Target, a bacterial CENP-V/GFA domain-containing protein: MSEIQGSCLCGSVNLSTAKINPHIAACHCNMCRKWGGGALLGVECNDDISFSGEENIAVYQSSQWAERGFCKQCGSHLFYRLKENNHYFIPAGIFDQSEDLLFDLQVFIEEKPEYYSFANQTKNLTGEELLAQFSSDRSQ

Starting nanobody, numbered sequentially along the chain: QLQLVESGGGLVQAGGSLRLSCTASGSADIMGWFRQGPGKEREFVAYISSSGSSKYYADSVKGRFTISRDNAKNTLYLQMNSLKSEDTAVYYCAAADGFPGLKVVWGKGTRVTVSS

Structure prediction before any mutation:
């Protein structure tokens, strides 16, 4: 079976995708922590994700570029979406299958509160490092 | 899409102060300041979290510069004190969103010249 499937807690919203990037990134930024009570452990999906039960999805416009979706019945956080390219990031816990997911990246690491740490061996990037990677080659 | 407009640059003597502003056309997650001095690459100055609760600075400006934001006005500020000739640069506002594929948008810049 090549499809990867997931659902909100109550089952009102289901999603599937034929392929995911099997890497989990933790985002410790202020908005992600306020959104879900901790780091957002997200899995990048391309734009071929399919939803059912879309009438049960509520959307918060988190910035001009992005929105965050959640189930209006149970509150499960379903996605962060970049609107320009329809790029989805799904909380890893939404997916039914987790055996091949690898947690190897943490971003905005300097915003992580001291009350938790992950034991995983990860690449850790600060907000400065993330912003700077766009400063030299983003003249376009 | 999102547009950023910097203002407040100008000519100032060393030891002086200047306040930069950046107004965004819409809401953004992370905002920050970069600068590009004559003949140099663009370098990081400071960034501020979406709520304004966390602020991060380059070592060269710590203790002299203060970043802040007013989310009701979609405006970012940089208070620059104890200015030095090496602070002479075009200062660029940046706004970022996206996880983990960070999207960054830049303003057109405002020139700061520090004379001795």
């Amino acid at each position: 079976m090549s499809e990867i499937q997931g659902s909100c807690l109550c089952g009102s919203v289901n999603l599937s995708t034929a392929k995911i990037n099997p890497h989990i990134a933790a985002c410790h930024c202020n908005m992600c922590r306020k959104w879900g009570g901790g780091a957002l452990l997200g899995v990048e999906c391309n734009d071929d994700i399919s939803f059912s039960g879309e009438e049960n999805i509520a959307v918060y416009q988190s910035s001009q570029w992005a929105e965050r979706g959640f189930c209006k019945q149970c509150g499960s956080h379903l996605f962060y979406r970049l609107k320009e390219n329809n790029h989805y990031f799904i909380p890893a816990g939404i997916f039914d299958q987790s055996e091949d997911l690898l947690f190897d990246l943490q971003v905005f690491i300097e915003e992580k509160p001291e009350y938790y740490s992950f034991a995983n061996q990860t690449k850790n990037l600060t907000g400065e490092e993330l912003l700077a990677q766009f400063s030299s080659d983003r003249s376009q | 899409q999102l547009q950023l407009v910097e203002s407040g640059g100008g000519l100032v003597q060393a030891g002086g102060s200047l306040r930069l502003s950046c107004t965004a056309s819409g809401s953004a997650d992370i905002m920050g300041w970069f600068r590009q001095g004559p003949g140099k690459e663009r370098e990081f100055v400071a960034y501020i979290s979406s709520s304004g609760s966390s602020k991060y600075y380059a070592d060269s400006v710590k203790g002299r510069f203060t970043i802040s934001r007013d989310n009701a006005k979609n405006t970012l500020y940089l208070q620059m004190n104890s200015l030095k000739s090496e602070d002479t640069a075009v200062y660029y506002c940046a706004a970022a969103d996206g996880f983990p594929g960070l999207k960054v948008v830049w303003g057109k810049g405002t020139r700061v010249t520090v004379s001795s």

All structures and binding effects described here are computed predictions, and none has been measured.

## Step 1: K103V

Problem: What happens when binder K103 becomes a short, uncharged valine?

Solution: K103V leaves predicted affinity about level, so the starting design remains the reference. The lysine lies against target W65 and forms a salt bridge with target E84. Valine keeps the W65 contact and trades the bridge for contact with target L82, which may compensate.

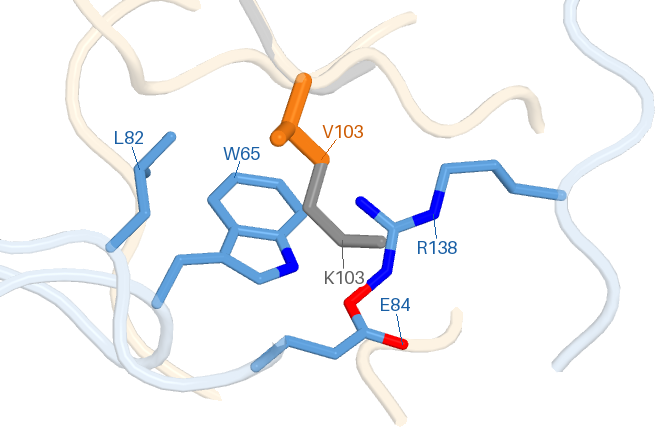
K103V near target W65, L82 and E84, with the old side chain gray, the new one orange and target residues blue. Dashes in these pictures mark polar contacts in a single prediction; some don't hold up in repeat predictions, and the text doesn't count them.

## Step 2: S49R

Problem: How does a long, positive arginine fare in place of binder S49?

Solution: Predicted affinity rises with S49R, which enters the reference. Serine only grazes target N30 and E111, whereas arginine rests against target C29, F108 and E111 and forms a salt bridge with E111. Its reach and complementary charge apparently outweigh the loss of hydrogen bonds from binder S50 and S51 to target N30.

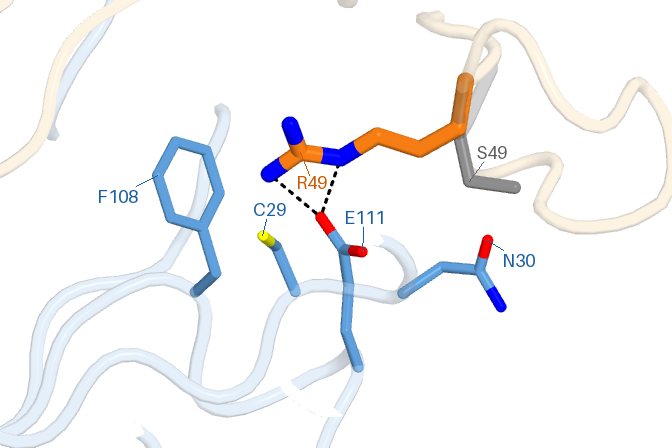
S49R with target C29, N30, F108 and E111.

## Step 3: S50G+S54N

Problem: What if binder S50 becomes glycine and S54 becomes asparagine?

Solution: S50G+S54N scores far below the reference. Position 50 loses its faint contact with target M31, while position 54 still only brushes target N30. Elsewhere, hydrogen bonds disappear between binder Y47 and target E111 and between binder D97 and target Y80. Those losses may explain the drop, though neither mutation can be singled out.

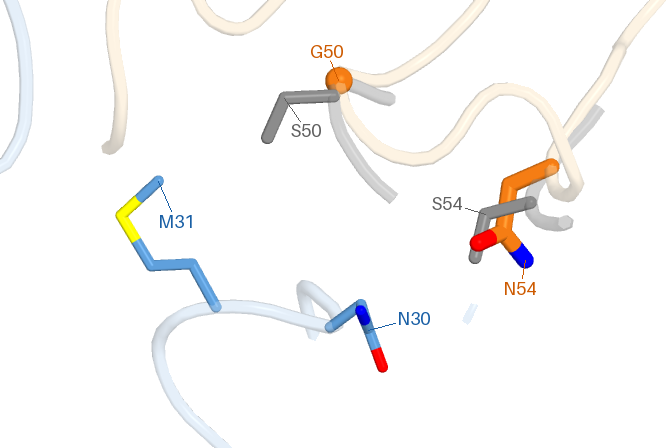
S50G+S54N beside target N30 and M31.

## Step 4: L102R

Problem: What does arginine do in place of binder L102?

Solution: With L102R, predicted affinity falls steeply. Leucine sits against target L130, L131 and F134, and the variant cannot be placed reliably on the target. A charged side chain probably suits this hydrophobic patch poorly.

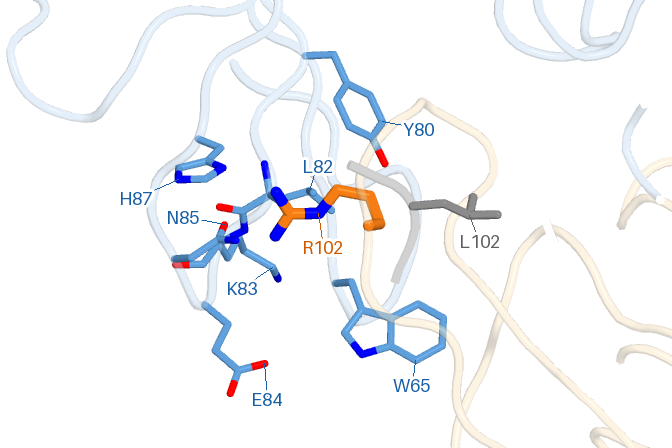
L102R, laid onto the reference pose, with target W65, Y80, L82 and E84.

## Step 5: V104P

Problem: How does the design respond to proline at binder V104?

Solution: V104P comes out far behind in the prediction. Proline keeps valine's contact with target F134 and adds target L131, but binder D29, R49 and L102 lose packing against target M31, E111 and L131, respectively. Proline restricts the backbone, so it may shift the loop and the way the binder sits.

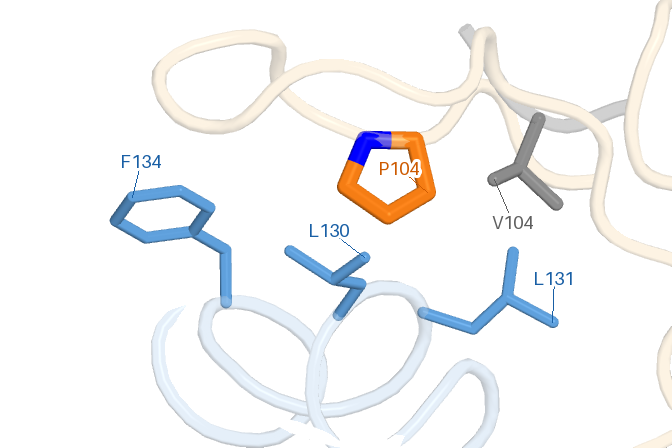
V104P against target L130, L131 and F134.

## Step 6: A96G

Problem: What follows from removing the methyl group of binder A96?

Solution: A96G scores below the reference. Alanine lightly touches target W65 and L131, and glycine retains only the faint W65 contact. So small a difference explains little, although glycine's added flexibility could contribute.

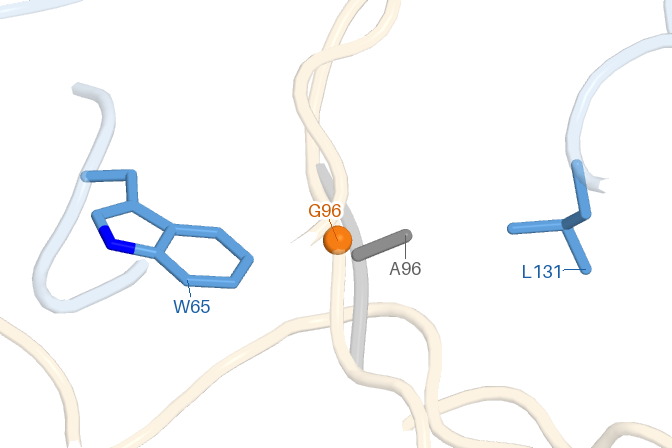
A96G with target W65 and L131.

## Step 7: F99A

Problem: What happens when binder F99 is shortened to alanine?

Solution: Predicted affinity falls sharply with F99A. The ring occupies a largely hydrophobic pocket formed by target A25, A26, C27, L40, G42, F89 and V107, while alanine meets only target Y80. Binder P100 picks up contacts with target C27, L40 and Y80, but binder G98 loses its backbone hydrogen bond to Y80, and binder V105 leaves target W65. The loop seems to rearrange around a pocket that alanine cannot fill.

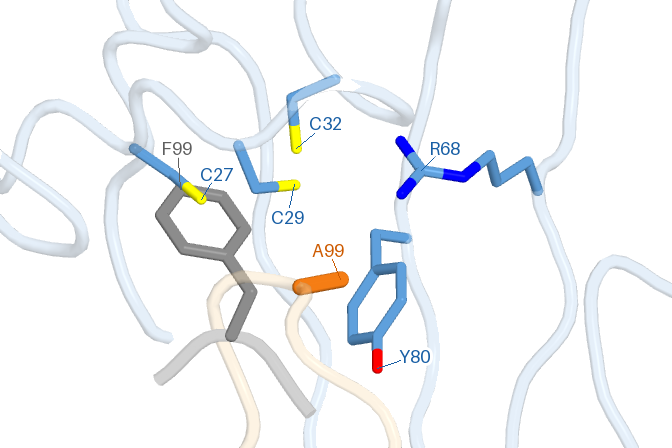
F99A, with the reference binder laid onto the new pose, near target C27, C32 and Y80.

## Step 8: Y47K

Problem: How does lysine compare with tyrosine at binder position 47?

Solution: Y47K lands far below the reference in the prediction. Tyrosine hydrogen-bonds to target E110 and E111 and lies against target G127 and L131; the variant has no dependable modelled position. Although lysine complements the glutamates' charge, it probably cannot replace a rigid ring that both packs and positions a hydroxyl.

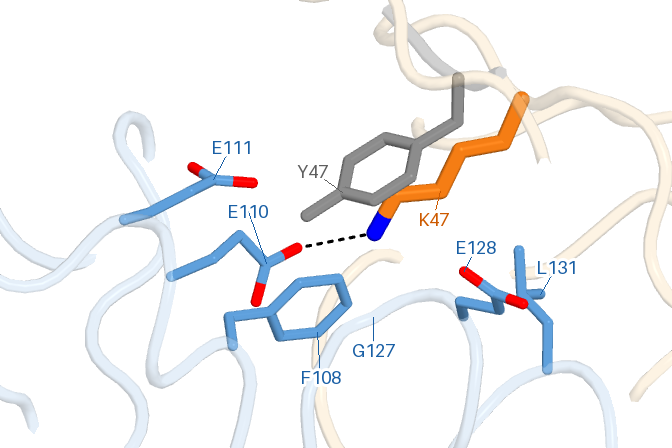
Y47K among target E110, E111, G127 and L131.

## Step 9: D29L+A96S

Problem: What if binder D29 becomes hydrophobic leucine and A96 becomes polar serine?

Solution: D29L+A96S brings a large fall in predicted affinity. In the reference, the aspartate contacts target M31 and the alanine skims target W65 and L131. The variant's placement is too uncertain for contacts to explain the result, and either mutation could be responsible.

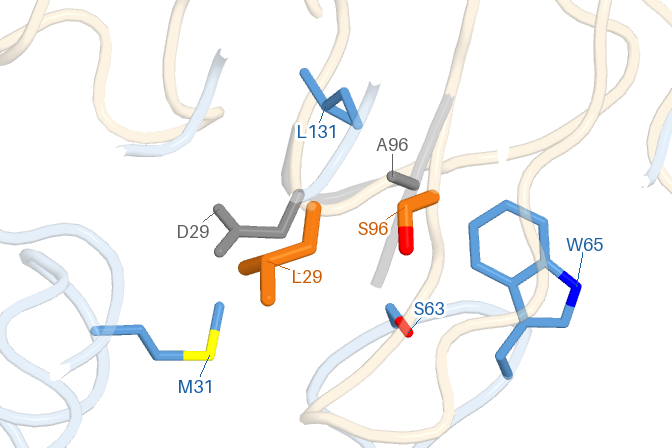
D29L+A96S, laid onto the reference pose, with target M31, W65 and L131.

## Step 10: D29H+A96G

Problem: How do histidine at binder position 29 and glycine at 96 fare together?

Solution: D29H+A96G comes out far behind in the prediction. No trustworthy arrangement emerges, so the fate of the contacts with target M31, W65 and L131 is unknown. A96G alone costs less in step 6, which suggests that D29H adds to the loss, at least in this pairing.

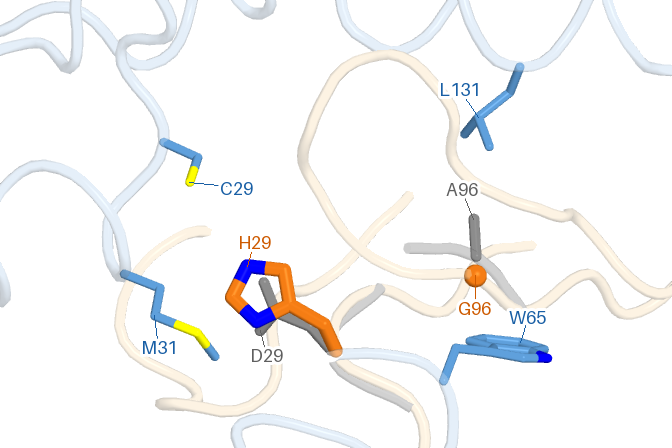
D29H+A96G, laid onto the reference pose, near target C29, M31, W65 and L131.

## Step 11: S54T

Problem: What does threonine's extra methyl group do at binder S54?

Solution: Predicted affinity falls with S54T. Serine has only a glancing contact with target N30, while threonine settles against target E111. Binder F34 and R42 also gain contact with target S135, and binder P100 with target A25. These added contacts do not explain the decline.

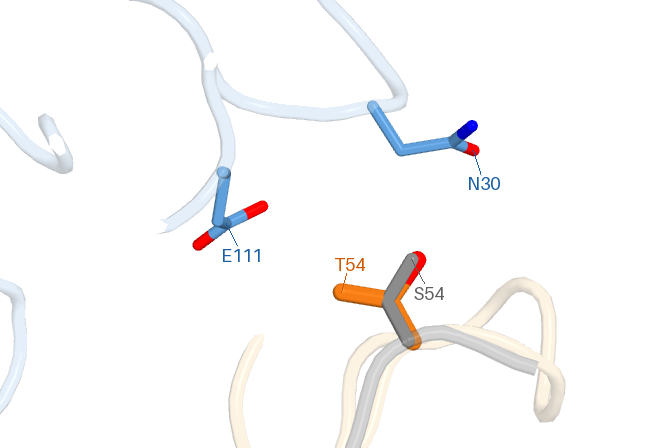
S54T beside target N30 and E111.

## Step 12: Y47G+F99Y

Problem: What results when binder Y47 becomes glycine and F99 becomes tyrosine?

Solution: Y47G+F99Y scores far below the reference, and how it would sit on the target is unresolved. Glycine removes the side chain that bonds to target E110 and E111, while tyrosine adds a hydroxyl to the ring that lay among target L40, F89 and V107. Either could be costly, and this step cannot separate them.

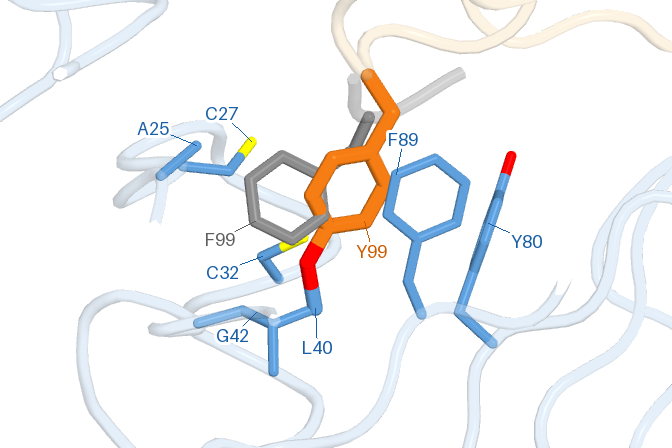
F99Y with target A25, C27, L40, Y80 and F89.

## Step 13: S27D+P100G

Problem: What if binder S27 becomes aspartate and P100 becomes glycine?

Solution: S27D+P100G comes out ahead in the prediction, and both mutations join S49R in the reference. Where serine hardly reaches target S63 and Q64, aspartate rests against S63 and hydrogen-bonds to the Q64 backbone through both its own backbone and its side chain. Glycine gives up most of proline's contact with target F89, while binder A95, F99 and L102 gain contacts with target W65, C32 and F108, respectively. The benefit may come from the new hydrogen bonds, a loop freer to settle, or both.

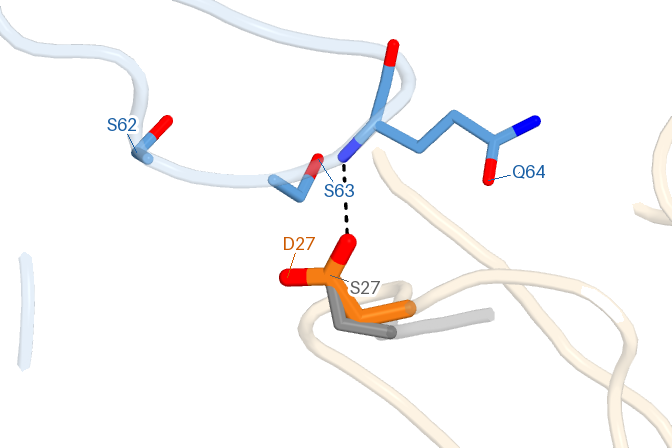
S27D alongside target S62, S63 and Q64.

## Step 14: F99I

Problem: How does branched isoleucine compare with the ring of binder F99?

Solution: F99I scores above the reference and is carried forward. Isoleucine keeps the contacts with target C27, C32, Y80 and F89 and drops those with target A25, L40 and G42. Together with F99A, tested before the neighbouring proline changed, this suggests that the pocket needs enough hydrophobic bulk but not necessarily an aromatic ring.

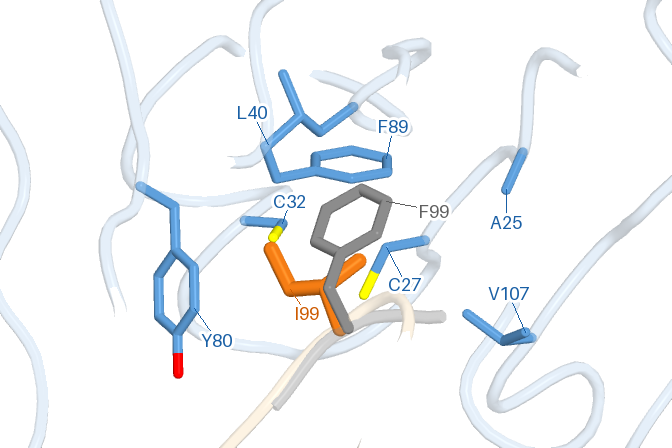
F99I among target C27, C32, L40, Y80 and F89.

## Step 15: D97E+G98S

Problem: What happens when binder D97 lengthens to glutamate and G98 becomes serine?

Solution: Predicted affinity falls a long way with D97E+G98S, and the variant finds no reliable fit. In the reference, the aspartate hydrogen-bonds to target S63 and Y80 and touches target W65, while the glycine backbone also bonds to Y80. Larger residues may upset this geometry, though their separate effects are unknown.

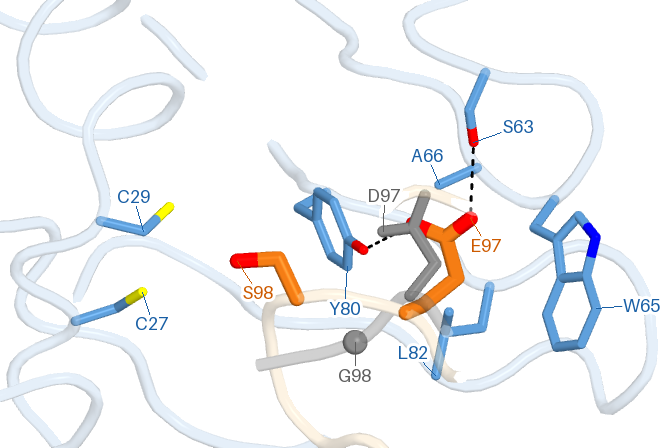
D97E+G98S with target S63, W65 and Y80.

## What the predictions favor

The best design overall carries S27D+S49R+F99I+P100G and scores far above the start, with a confidently predicted interface.

Final sequence: QLQLVESGGGLVQAGGSLRLSCTASGDADIMGWFRQGPGKEREFVAYIRSSGSSKYYADSVKGRFTISRDNAKNTLYLQMNSLKSEDTAVYYCAAADGIGGLKVVWGKGTRVTVSS

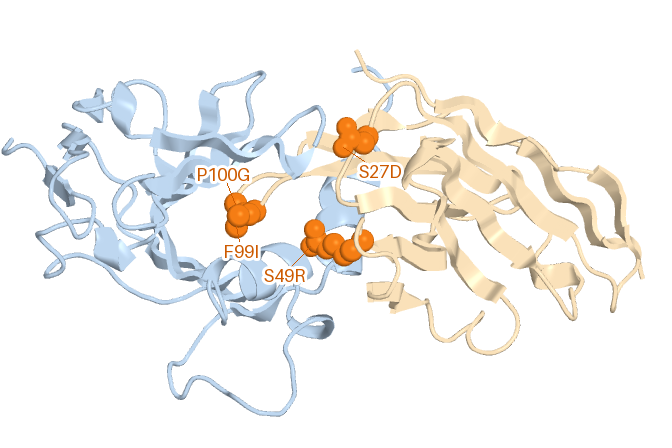
The final complex, with the target pale blue, the binder pale orange and side chains that differ from the start as orange spheres.

The predictions favor hydrophobic anchors bordered by well-placed polar groups. Binder position 99 suits a substantial nonpolar side chain, isoleucine being the best tried, against target C27, C32, Y80 and F89. Binder L102 covers target F108, L130, L131 and F134. The target's acidic E110 and E111 are best met by hydrogen bonds from binder Y47, with binder R49 adding a salt bridge to E111. Binder D97 and G98 are favored together beside target Y80, and binder D27, at the target Q64 backbone, is favored in combination with G100.

In the binder, the predictions argue against alanine at 99, arginine at 102, lysine at 47, proline at 104, glycine at 96 and threonine at 54. They also disfavor the paired mutations tried at 29 and 96 and at 50 and 54, even though those positions touch the target only lightly.